The starting design was an antibody Fv modelled against a fibronectin type-III domain of human interleukin-27 receptor subunit alpha. Binding was never measured; all structures and outcomes here are computed predictions.

Target sequence: APRSVAVSSIAGSTELLVTWQPGPGEPLEHVVDWARDGDPLEKLNWVRLPPGNLSALLPGNFTVGVPYRITVTAVSASGLASASSVWGFREELAPL

Starting design: VH: QVQLVQSGAEVKKPGSSVKVSCKASGGTSDYYSISWVRQAPGQGLEYLGEVDPVYGYENYNKKFKGRVTITADKSTSTAYMELSSLRSEDTAVYYCARQDIVDYDDGDSFDYWGQGTMVTVSS VL: DVVMTQSPLSLPVTLGQPASISCRSSQSLSDRPVLNNFNWFQQRPGQSPRRLIYKISNRASGVPDRFSGSGSGTDFTLKISRVEAEDVGVYYCMQEFIRPTTFGQGTKLEIK

Numbering is sequential along each chain. Binder residues are marked VH or VL; unmarked residues are the target's.

VH Tyr55 and VH Tyr57 lay along the target strand from Val47 to Leu49, while VH Tyr31 hydrogen-bonded to Glu15 and rested on Pro59. VL Lys55 and VL Asn58 hydrogen-bonded to the backbone of Leu44 and Glu42, respectively, and VL Arg99 formed a salt bridge with Glu29.

## Mutant 1

VH Y55I, VH Y104H and VL P33F were predicted to destabilize the complex greatly relative to the start. VH Tyr55 had covered Val47 and Leu49 and hydrogen-bonded to the Leu57 backbone, whereas the other two positions had no stable contacts. Isoleucine lacks both ring and hydroxyl, a plausible cause, but the mutant could not be placed reliably on the target.

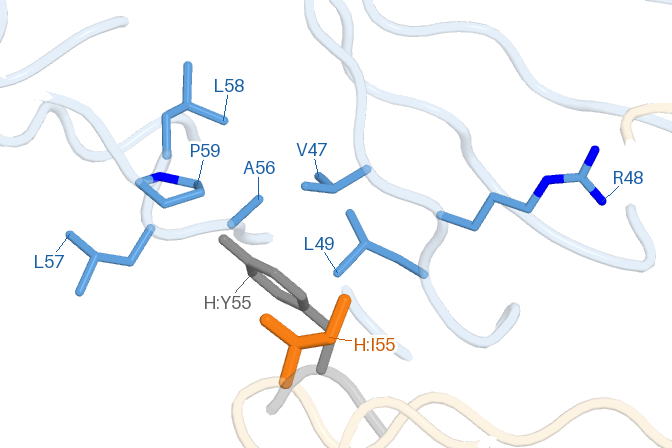
VH Y55I is shown near target Val47, Leu49 and Leu57, with the old side chain gray, the new one orange and target residues blue. The close-ups each come from a single predicted structure, whose polar contacts are dashed; the text goes by what most predictions agree on, which may be fewer bonds.

## Mutant 2

Together, VH S29F, VH F110D and VL N58I were predicted to destabilize the complex. VL Ile58 stayed against Glu42 but could not keep asparagine's hydrogen bond. Neither VH position engaged the target before or after, although replacing phenylalanine with a charge may have disturbed the antibody's own packing. The start remained the running best.

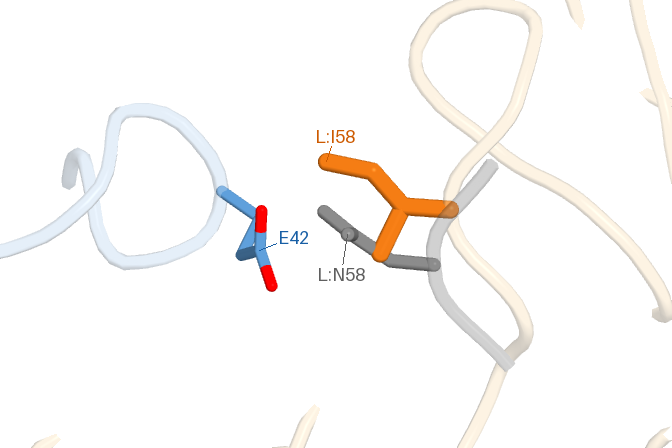
VL N58I is shown beside target Glu42.

## Mutant 3

A large predicted destabilization followed VH Y55V, VH Y57D and VL K55D. No reliable binding arrangement emerged. The mutations removed both tyrosines from the Val47 to Leu49 strand and the lysine that bonded to Leu44. Aspartate may also have been repelled by Glu29, previously a hydrogen-bond partner of VH Tyr57.

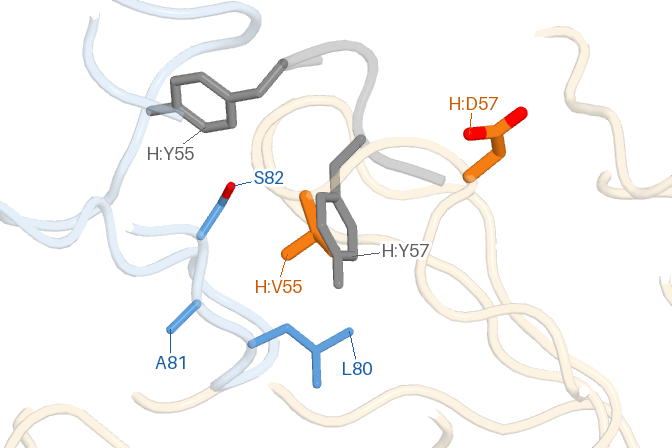
VH Y55V and VH Y57D are shown with target Leu80, Ala81 and Ser82, the old binder overlaid on the new pose.

## Mutant 4

VH V54F was predicted to stabilize the complex and became the running best. Valine had made no lasting contact, while phenylalanine just reached Leu57. A larger nonpolar side chain plausibly suits that leucine, though so light a touch hardly explains the whole gain.

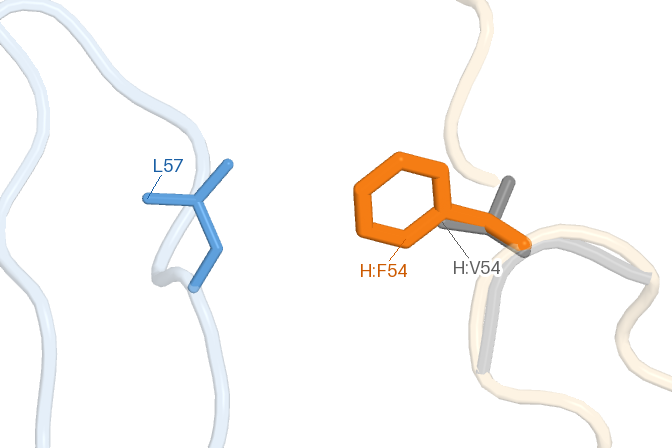
VH V54F is shown beside target Leu57.

## Mutant 5

VH D106G with VL I98L left predicted stability about the same, and neither was kept. VH Gly106 newly grazed Lys43 and Asn45, and VL Leu98 skimmed Ser78 and Gly79 much as isoleucine had. Packing gained at Gly60 may have offset losses at Leu44 and Val31.

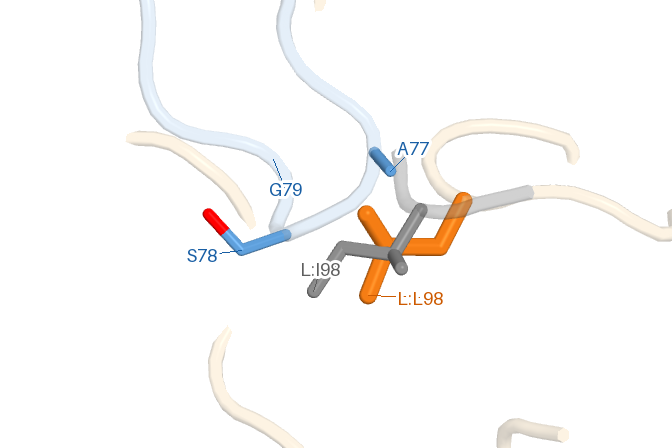
VL I98L is shown near target Ala77, Ser78 and Gly79.

## Mutant 6

VL P33L, VL N37A and VL N58I were predicted to stabilize the complex, and all were carried forward. The binder shifted: where VL Pro33 had met Leu41, leucine lay against Val31, Asp33, Trp46 and Thr73. VL Ala37 brushed Trp46 as asparagine had, VL Ile58 sat more fully on Glu42, and VL Arg32 gained a hydrogen bond to Thr71. Broader packing probably helped, but no mutation was tested alone.

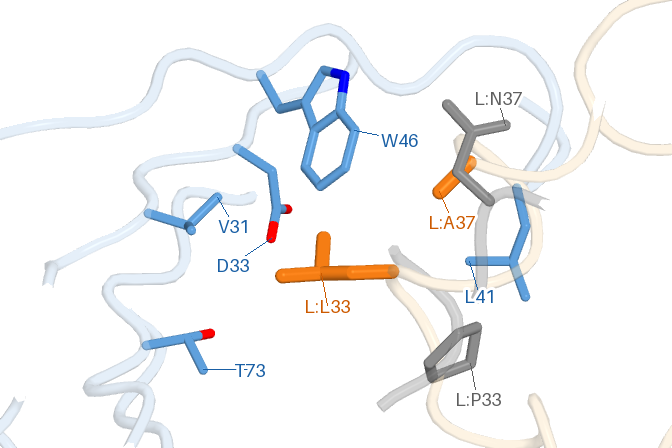
VL P33L and VL N37A are shown with target Val31, Asp33, Leu41, Trp46 and Thr73.

## Mutant 7

VH D103Y made little difference to predicted stability and was not retained. Aspartate had only grazed Asn45, whereas tyrosine spread over Trp34, Asn45, Val47 and Pro59. However, VH Ile101 lost Val47, so the ring may partly have replaced existing packing.

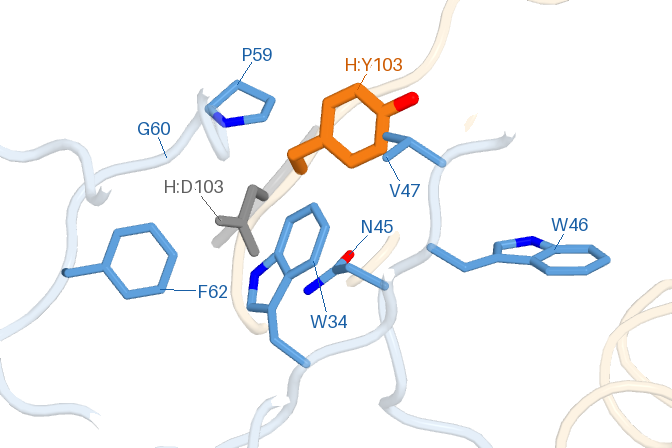
VH D103Y is shown among target Trp34, Asn45, Val47 and Pro59.

## Mutant 8

VL L35Y and VL F97W were predicted to stabilize the complex slightly, giving a new running best. VL Tyr35 kept leucine's contact with Leu41 and added Glu42. VL Trp97 preserved a backbone hydrogen bond to Arg48 and reached Val31 and Val75, nonpolar partners likely to suit its larger ring.

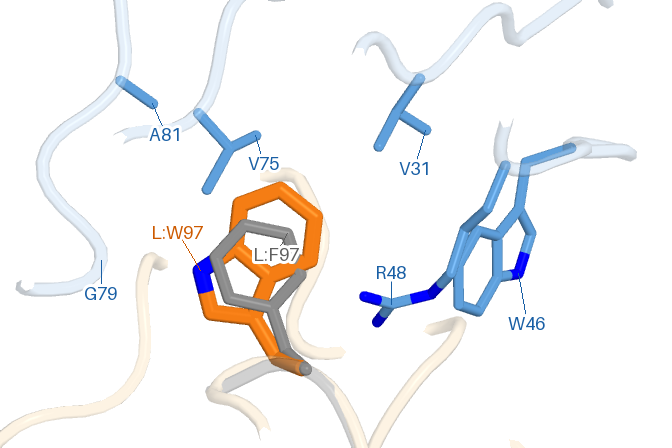
VL F97W is shown with target Val31, Arg48 and Val75.

## Mutant 9

The combination of VL Y35L, VL W97F and VL I98M was predicted to destabilize the complex. VL Leu35 still met Leu41 and Glu42, and VL Met98 newly reached Gly79, but VL Phe97 gave up the packing against Val31 and Val75. That loss may have contributed, though the three effects could not be separated.

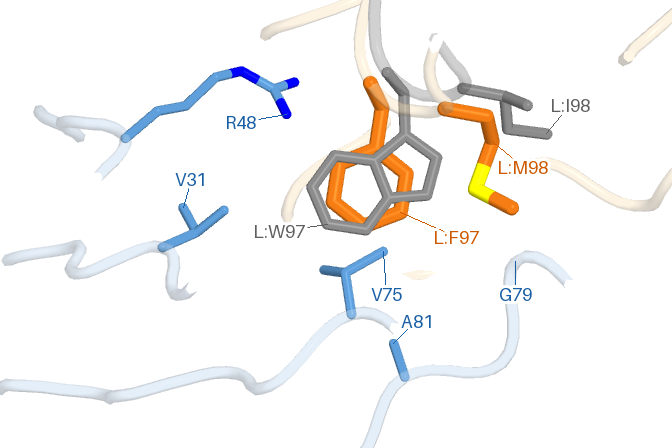
VL W97F and VL I98M are shown near target Val31, Arg48, Val75 and Gly79.

## Mutant 10

With VL Y35L and VL N36S, predicted stability was essentially unchanged, so the running best stood. VL Leu35 kept Leu41 but lost Glu42. VL Asn36 had lain against Trp46 and hydrogen-bonded to it, while serine only brushed that area. New contacts from VH Ile101 and VH Tyr104 may have compensated.

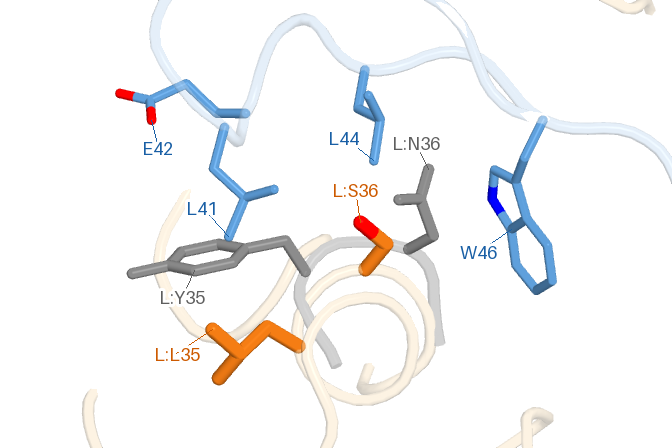
VL N36S and VL Y35L are shown with target Leu41, Glu42, Leu44 and Trp46.

## Mutant 11

VH Y57N, VH V102Q and VL K55R were predicted to destabilize the complex severely. VH Gln102 and VL Arg55 both gained hydrogen bonds to Asn45, and the arginine also bonded to the Lys43 backbone. VH Asn57 bonded to the Arg48 backbone but lost tyrosine's contacts with Glu29 and Leu49. The added polar contacts may have been a poor exchange for aromatic packing, since polar groups must shed water to pair.

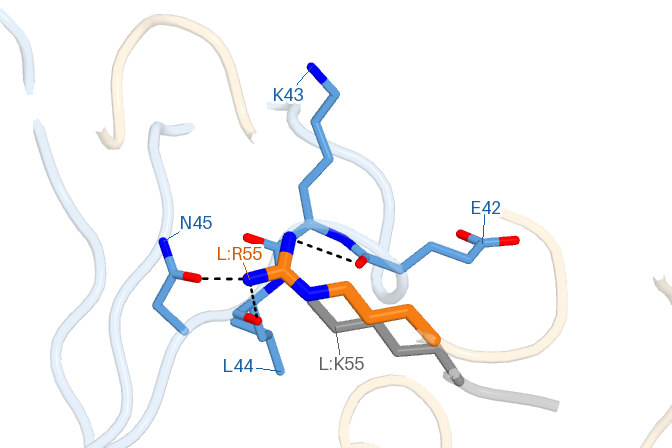
VL K55R is shown beside target Glu42, Lys43, Leu44 and Asn45.

## Mutant 12

On its own, VL N36S was predicted to be neutral and was not adopted. Serine still lay against Trp46, with a backbone hydrogen bond replacing the one from asparagine, which suggests that the amide was dispensable here.

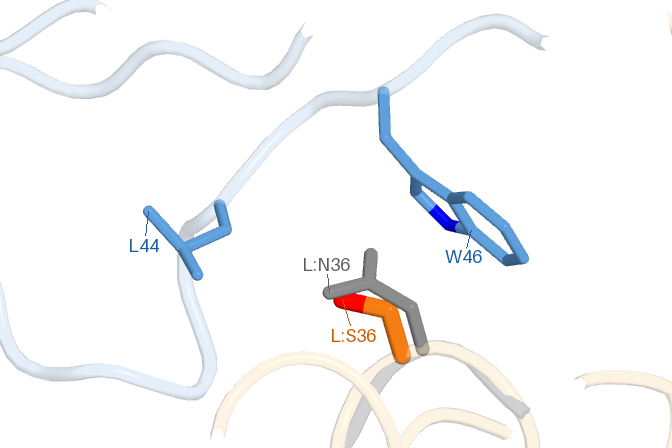
VL N36S is shown near target Leu44 and Trp46.

## Mutant 13

VL W97F alone had no clear effect on predicted stability, and tryptophan stayed. Phenylalanine lost Val31 and the hydrogen bond to Arg48, and only skimmed Val75 and Gly79. The thinner contacts did not explain this tolerance, which suggests that the smaller ring alone did not account for mutant 9.

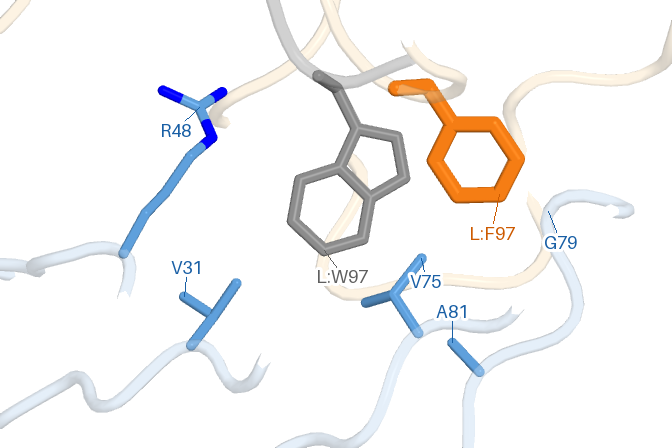
VL W97F is shown with target Val31, Arg48, Val75 and Gly79.

## Mutant 14

Pairing VL N36S with VL W97F probably destabilized the predicted complex. VL Ser36 remained on Trp46, and VL Phe97 kept the backbone bond to Arg48 but lost Val31 and Val75. VL Arg32 also came near the like-charged Arg69. Two individually tolerable costs may have added up.

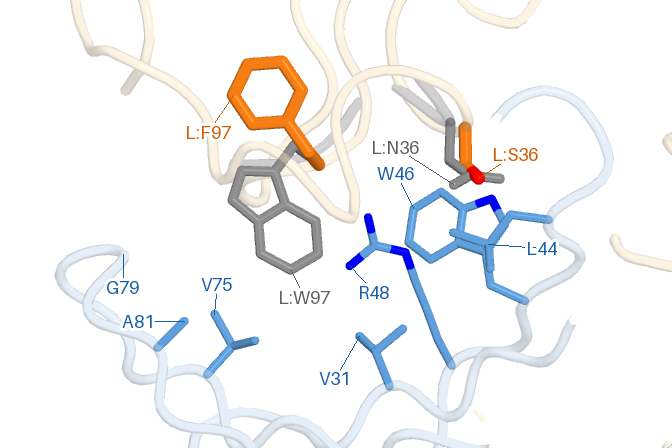
VL W97F and VL N36S are shown among target Val31, Trp46, Arg48 and Val75.

## Mutant 15

VL Y35L, VL N36S and VL I56L were predicted neither to stabilize nor to destabilize the complex appreciably, and were not kept. VL Leu35 lost tyrosine's hold on Leu41 and Glu42, VL Ser36 retained a hydrogen bond to Trp46 without the packing, and VL position 56 still made no consistent contact. New packing elsewhere, including VL Leu33 on Trp46, may have balanced the losses.

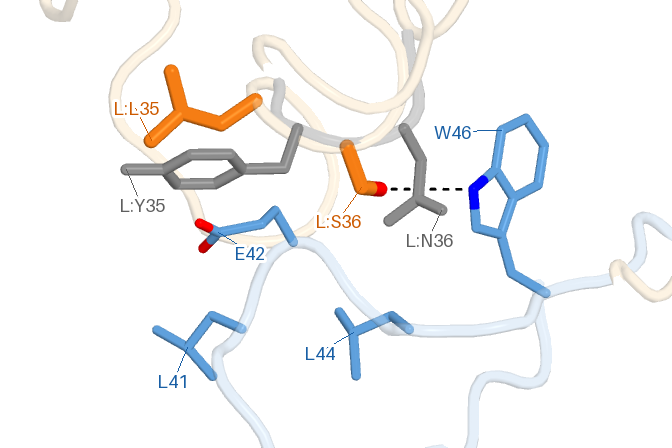
VL N36S and VL Y35L are shown near target Leu41, Glu42, Leu44 and Trp46.

## The overall best

Mutant 8 was the best design, carrying VH V54F and VL P33L, L35Y, N37A, N58I and F97W. Its complex was predicted to be far more stable than the starting one, with moderate confidence in the modelled interface.

Final design: VH: QVQLVQSGAEVKKPGSSVKVSCKASGGTSDYYSISWVRQAPGQGLEYLGEVDPFYGYENYNKKFKGRVTITADKSTSTAYMELSSLRSEDTAVYYCARQDIVDYDDGDSFDYWGQGTMVTVSS VL: DVVMTQSPLSLPVTLGQPASISCRSSQSLSDRLVYNAFNWFQQRPGQSPRRLIYKISIRASGVPDRFSGSGSGTDFTLKISRVEAEDVGVYYCMQEWIRPTTFGQGTKLEIK

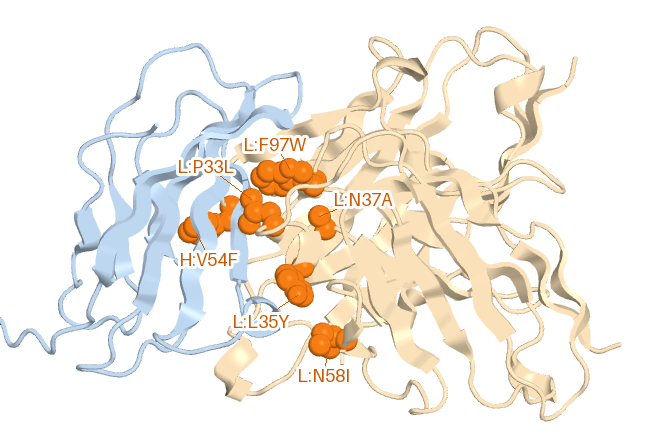
The whole final complex is shown with the target pale blue, the binder pale orange and side chains that differ from the start as orange spheres.

## What the predictions favored

The predictions favored aromatic side chains over the Val47 to Leu49 strand and neighbouring Leu57. VH Tyr55 and VH Tyr57 combined packing with hydrogen bonds, and VH Phe54 was the only gain isolated to one mutation. VH Tyr31 held Glu15 and Pro59 at both start and finish.

On the other chain, they favored nonpolar VL Leu33, VL Ala37 and VL Ile58 as a set, alongside VL Lys55 donating hydrogen bonds to the target backbone. Salt bridges from VL Arg32 to Asp33 and VH Asp105 to Arg36 appeared in the final model but went untested. There was latitude for tyrosine or leucine at VL 35, asparagine or serine at VL 36, and tryptophan or phenylalanine at VL 97, although VL Phe97 was probably best not combined with VL Ser36.

Extra contacts alone did not ensure a predicted gain. The clearest thing to avoid was a smaller, nonaromatic residue at VH 55 or VH 57: every mutant carrying one, always alongside other mutations, was predicted to be far less stable.